Substitutions in a minibinder against RseP

The target was Regulator of sigma-E protease RseP, from Enterobacteriaceae.

Target sequence: GSGPQIEPVLENVQPNSAASKAGLQAGDRIVKVDGQPLTQWVTFVMLVRDNPGKSLALEIERQGSPLSLTLIPESKPGNGKAIGFVGIEPKVI

Starting minibinder sequence: MSESEREREFRFLKRAGKKLVEKFRDVFEDLEVVDVIPVSYRFDGDNIVVDYEITFRKKGTDDPAQKAILFGVIDRKGNPKKLII

Backbone model:
């Protein structure tokens, strides 16, 4: 069978964001978060949302090479509670 | 701004939000988005940056719906350009 049609690849990173401060760049593919393989964007979105101010250990692939980065989502007001935000534009097909 | 202008603006932004969710549906592939409400917006050059409150649940379940904030960039015609998380 075919591989997945969507990969967690960054289209872009907002300047002065948690993602930028973590060293993420456009074109990076997120491979693992806290040691767990990441195969869906929605899983990443929920991890970010649920972890304002908490370190997420990222393993990424950049131009075919592995790299480890620490991402700390910033806290934004949500509906009734704070939510995590990182400033990433997801690449979609 | 009059009430009819505010209502027209809301419908425009809501329609744009639905298009945003559809364009970026692969981000939500195991979620069902059941509502999209524009909360605030600002102009940024030729674009509009919109905070959307989405209501969603896991597909194929009767789980209680949850809410989250999405940031979207749309053009002046209401076409989605970017999703920011």

All structures and binding outcomes described here were computed, and none was measured.

The first design carried p.Lys82Asn, in the binder's fourth strand, where the lysine lay against target Glu89. Predicted stability was essentially unchanged, and the starting sequence remained the working design. Asparagine still reached Glu89, while binder Ile85 traded contacts with target Phe44 and Ile88 for one with Pro90. The positive charge apparently added little in this setting.

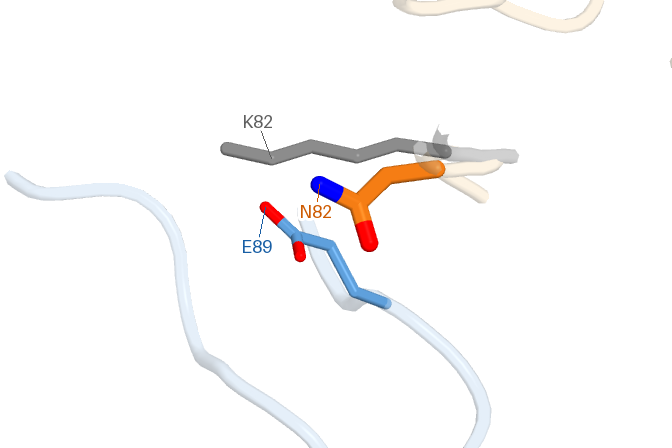
The p.Lys82Asn substitution beside target Glu89, with the old side chain in gray, the new one in orange and the target in blue. Each close-up shows one of several predicted models, with close polar atoms joined by dashes; only those that persist from model to model count as bonds in the text.

The substitution p.Ile85Tyr changed the binder's C-terminal residue, on the same strand. The isoleucine nestled among target Trp41, Phe44, Val45 and Ile88, and its backbone hydrogen-bonded to those of Gly87 and Ile88. The change was predicted to destabilize the complex and was dropped. The design could not be placed reliably on the target, so its contacts were unknown, but a long, hydroxyl-tipped ring may have fitted this hydrophobic pocket poorly.

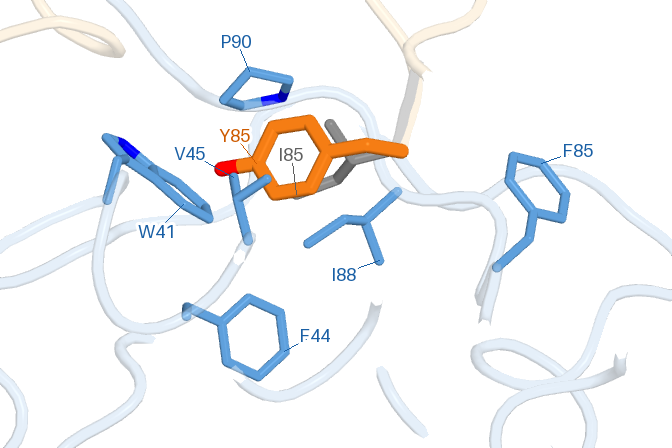
The p.Ile85Tyr substitution with target Trp41, Phe44, Val45, Phe85, Ile88 and Pro90.

In the binder's first strand, p.Leu31Tyr replaced a leucine that touched target Val42. It was predicted to stabilize the complex greatly, and this became the working design. The tyrosine reached both Val42 and Met46 of the target. Elsewhere, binder Phe56 gained contact with Val42, binder Gln66 met Met46, and binder Ile85 added a backbone hydrogen bond to target Val86 while losing its packing against Ile88. The broader ring probably helped several binder residues settle over the hydrophobic face of the target helix.

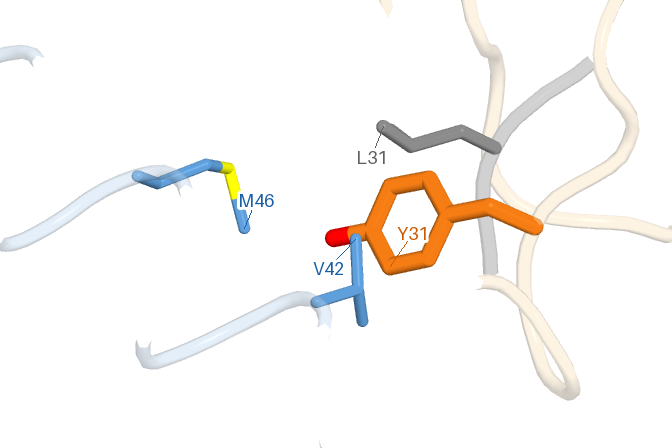
The p.Leu31Tyr substitution with target Val42 and Met46.

Next came p.Ile69Asn, in the binder's third strand, where the isoleucine rested on target Ile83. The prediction was a less stable complex, so isoleucine stayed. Asparagine kept the Ile83 contact and hydrogen-bonded to target Arg49, but that arginine lost its bonds to binder Gln66 and the backbone of binder Lys67. The new bond seemed a poor exchange for those, and an amide was probably a worse neighbor for the nonpolar Ile83.

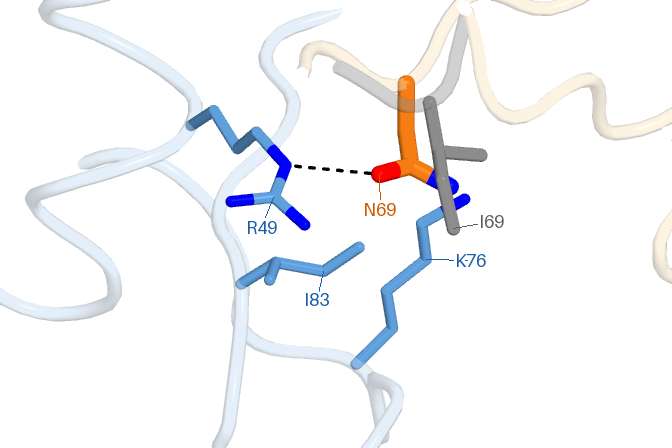
The p.Ile69Asn substitution with target Arg49, Lys76 and Ile83.

With p.Leu83His, the change fell on a fourth-strand leucine of the binder that only grazed target Ile88, Glu89 and Pro90. It was predicted to destabilize the complex severely and was not kept. No dependable bound arrangement emerged, and the leucine's faint contacts did not explain so large an effect. Possibly it supported the strand in a way that a polar ring could not.

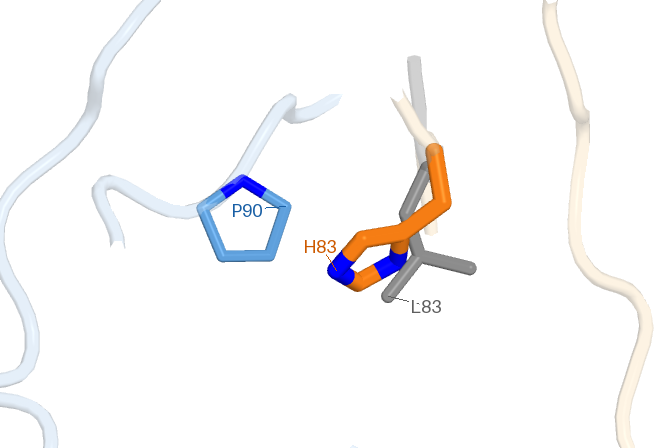
The p.Leu83His substitution near target Pro90.

The design with p.Val27Ala altered the binder's first helix. The valine sat against target Trp41 and Pro90 and shared a main-chain hydrogen bond with Val42. A large destabilization was predicted, and the working design kept valine. Alanine retained only the Trp41 contact. Binder Glu29, Leu83 and Ile85 picked up target Ile6, Pro90 and Ile88, respectively, while binder Gln66 left Met46 and Ile85 left Pro90. Valine's two methyl groups likely filled the space that set the backbone in position for its hydrogen bond.

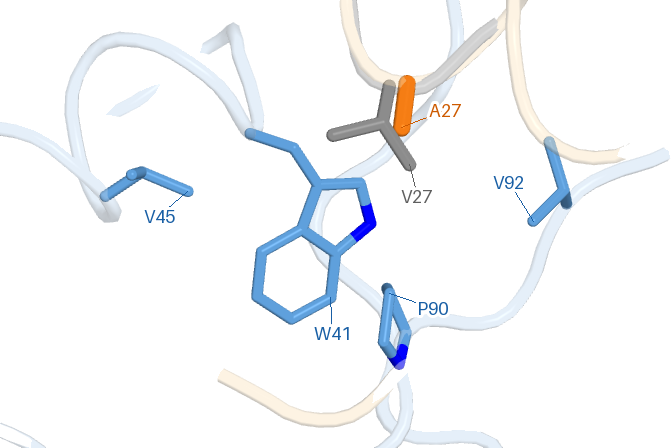
The p.Val27Ala substitution with target Trp41, Val45, Pro90 and Val92.

One residue earlier in that helix, p.Asp26Asn neutralized an aspartate that leaned on target Ile6. The complex was predicted to be about as stable as before, and the working design stood. The asparagine touched target Val92 instead. Neither side chain made a polar bond to the target, which may be why the charge mattered little.

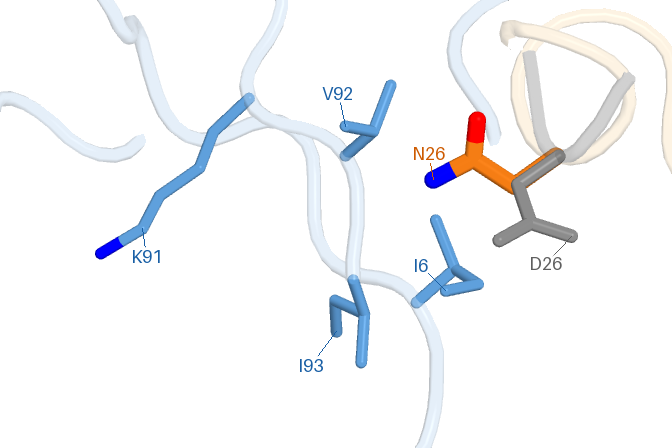
The p.Asp26Asn substitution with target Ile6, Lys91, Val92 and Ile93.

In the binder's third strand, p.Gln66Met replaced a glutamine that lay against target Met46 and hydrogen-bonded to Arg49. This was predicted to destabilize the complex sharply and was set aside. Methionine preserved the Met46 contact but made no bond to the arginine. Since the two side chains are similar in length, the loss pointed to the amide, whose oxygen is a much better partner for arginine than a thioether sulfur is.

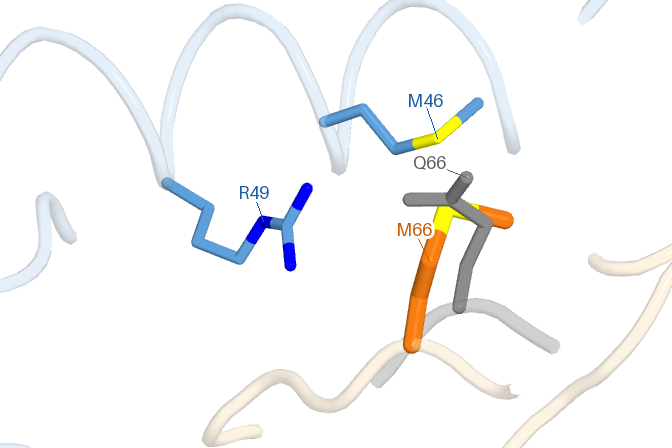
The p.Gln66Met substitution with target Met46 and Arg49.

The substitution p.Leu83Tyr returned to the binder leucine that skimmed target Ile88, Glu89 and Pro90. The modelled complex was strongly destabilized, and leucine was retained. Tyrosine pressed against Pro90, and binder Ile84 and Ile85 both gained packing with target Ile88. However, binder Val27 lost Pro90 and its backbone bond to Val42, and Ile85 lost its backbone bond to Val86. Together with the histidine result, this suggested that a rigid ring here disturbed the seating of both helix and strand.

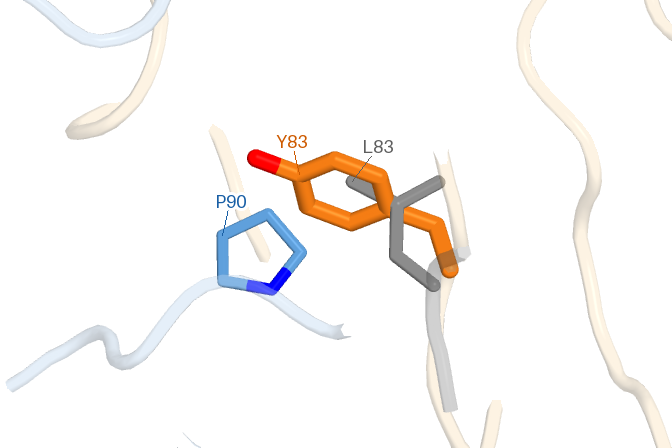
The p.Leu83Tyr substitution near target Pro90.

Another design, p.Val27Leu, added a carbon to the binder's helical valine, which contacted target Trp41 and Pro90 and bonded through its backbone to Val42. It was predicted to destabilize the complex and was not carried forward. Leucine kept all those interactions and also reached target Val92, while binder Tyr31 lost target Met46. The local contacts offered no clear explanation, though the longer, differently branched side chain may have shifted the binder a little.

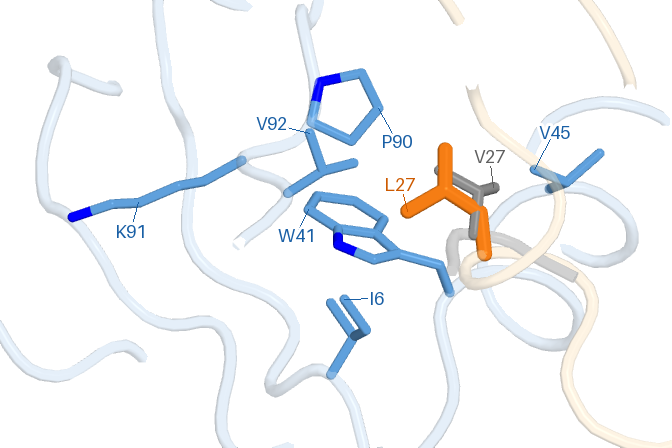
The p.Val27Leu substitution with target Ile6, Trp41, Val45, Pro90, Lys91 and Val92.

At the same binder position, p.Val27Tyr put an aromatic ring where valine met target Trp41 and Pro90. The predicted loss of stability was large, and valine again stayed. Tyrosine touched target Ile6, Trp41, Pro90 and Val92 and hydrogen-bonded to the backbone of Lys91, but the main-chain bond to Val42 was gone. Binder Gln66 also lost target Met46, and binder Ile85 lost its bond to Val86 while regaining packing with Ile88. The ring probably made its extra contacts at the expense of a close backbone fit.

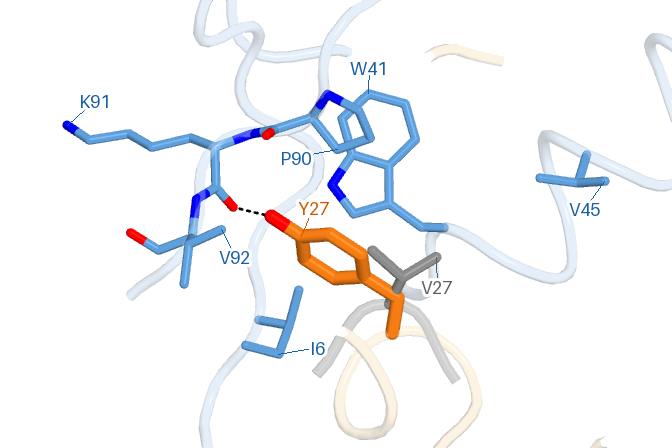
The p.Val27Tyr substitution with target Ile6, Trp41, Val45, Pro90, Lys91 and Val92.

In the binder's fourth strand, p.Ile84His replaced an isoleucine lying across target Gln14, Phe85 and Gly87. The substitution was predicted to destabilize the complex, leaving the working design as it was. Histidine held on to Gln14 and Phe85 but exchanged Gly87 for Glu89, and binder Tyr31 parted from target Met46. A branched aliphatic group presumably covered the surface over the glycine better than a flat, polar imidazole did.

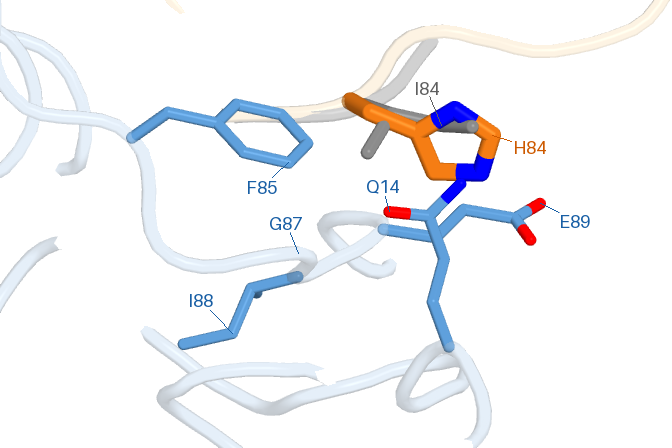
The p.Ile84His substitution with target Gln14, Phe85, Gly87, Ile88 and Glu89.

The substitution p.Asp30Gly removed a side chain that hydrogen-bonded to target Gln40 from the loop before the binder's first strand. It was predicted to stabilize the complex and joined Tyr31 in the working design. Glycine made no lasting contact with the target, but the backbone of binder Glu29 now bonded to Gln40. Glycine's conformational freedom may have let the loop turn more comfortably. Binder Tyr31 lost target Met46 here too, so that contact was evidently dispensable.

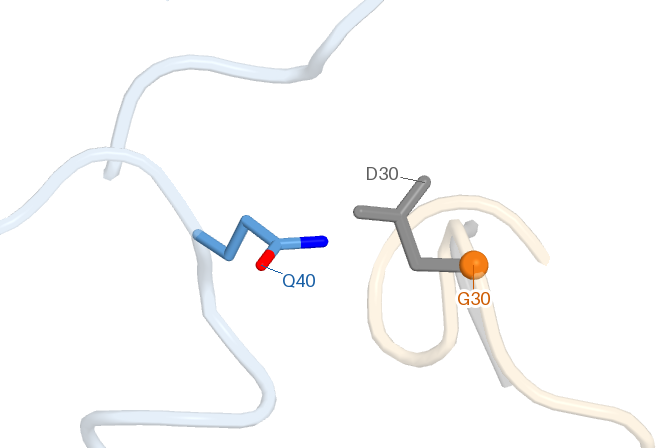
The p.Asp30Gly substitution beside target Gln40.

In the binder's second strand, p.Asp51Asn changed an aspartate that had no persistent partner on the target. It was predicted neither to stabilize nor to destabilize the complex appreciably, and was not adopted. Asparagine likewise stayed clear of the target, so this charge was probably too remote to matter.

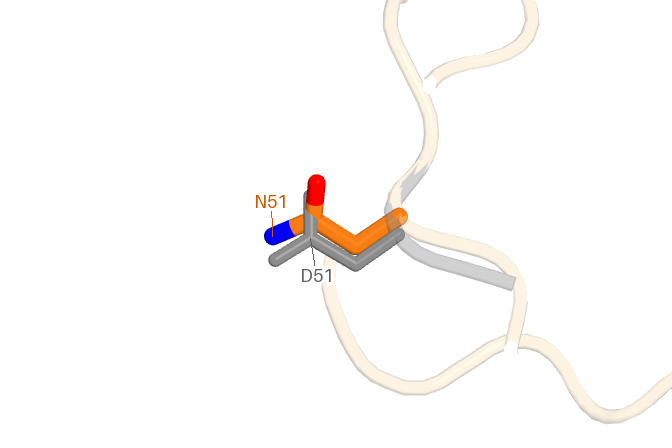
The p.Asp51Asn substitution, with no target residue close enough to be drawn.

The design carrying p.Leu83Met exchanged the fourth-strand binder leucine at the fringe of target Ile88, Glu89 and Pro90. Predicted stability stayed about level, and the working design kept leucine. Methionine brushed the same residues just as lightly. Set beside histidine and tyrosine, it suggested that this position needed a pliable, nonpolar side chain of roughly leucine's size.

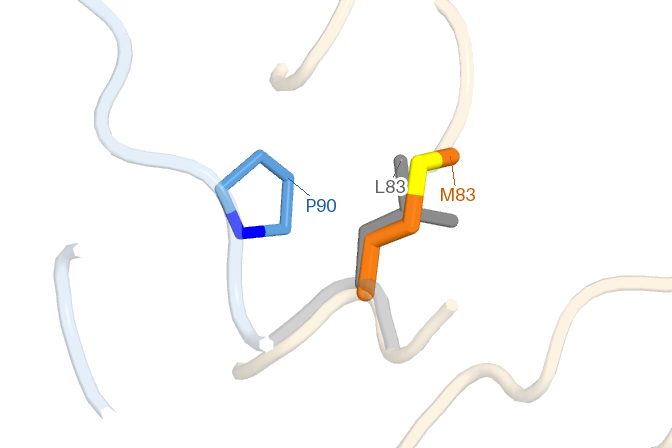
The p.Leu83Met substitution near target Pro90.

In the loop before the binder's third strand, p.Ala65Ser added a hydroxyl to an alanine that made no sustained contact with the target. The predicted effect was neutral, and alanine remained. Serine found no target partner either, consistent with a side chain lying outside the interface.

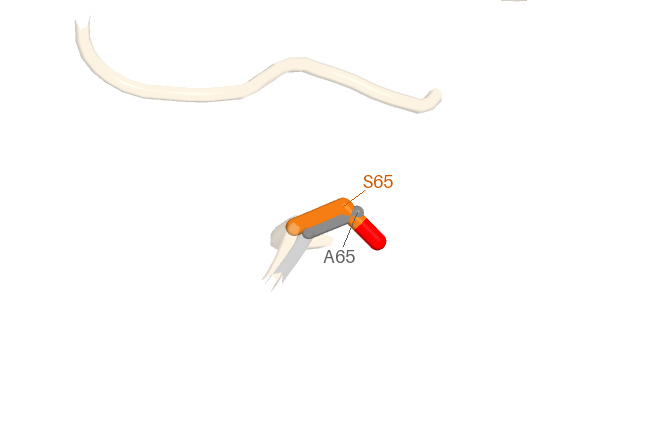
The p.Ala65Ser substitution, with no target residue near enough to be shown.

The best design overall combined p.Leu31Tyr with p.Asp30Gly. Its interface was modelled with confidence, and its complex was predicted to be far more stable than that of the starting minibinder.

Final minibinder sequence: MSESEREREFRFLKRAGKKLVEKFRDVFEGYEVVDVIPVSYRFDGDNIVVDYEITFRKKGTDDPAQKAILFGVIDRKGNPKKLII

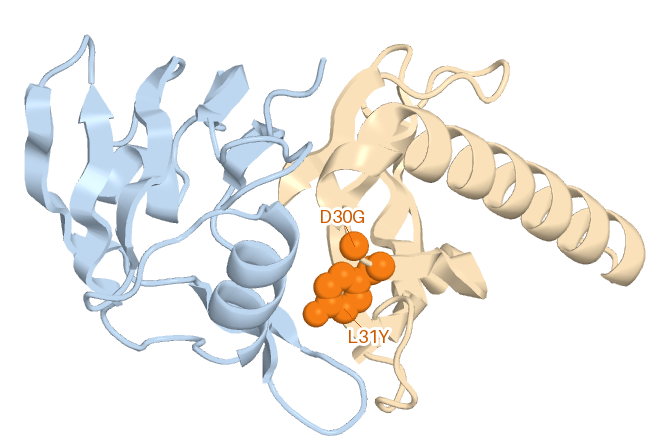
The whole final complex, with the target in pale blue, the binder in pale orange and the substituted residues Gly30 and Tyr31 as orange spheres.

Taken together, the predictions favored closely fitted hydrophobic side chains backed by main-chain hydrogen bonds. At the binder's C terminus, Ile85 sat among target Trp41, Phe44, Val45 and Pro90 while pairing with the backbone of Val86, Gly87 and Ile88, and binder Ile84 covered Gln14, Phe85 and Gly87. Isoleucine was preferred to the ring tried at each position. Binder position 27 favored valine against target Trp41 and Pro90, with its backbone bonded to Val42, and position 83 accepted leucine or methionine.

Along the target helix, the predictions favored tyrosine at binder position 31 over Val42, alongside binder Phe56, with glycine at position 30. Target Arg49 was best served by the amide of binder Gln66 and the backbone of Lys67, while binder Ile69 gave target Ile83 a nonpolar partner. Binder Phe24 and Phe71 also contacted the target but were never varied. Binder positions 26, 51, 65 and 82 each tolerated the polar replacement tried, although Lys82 formed a salt bridge with target Glu89 in the final model.

The changes to avoid, by these predictions, were rings at binder positions 83 to 85, a smaller or larger residue at 27, loss of the amide at 66 and a polar residue at 69. Extra side-chain contacts did not improve predicted stability when backbone hydrogen bonds to the target were lost along the way.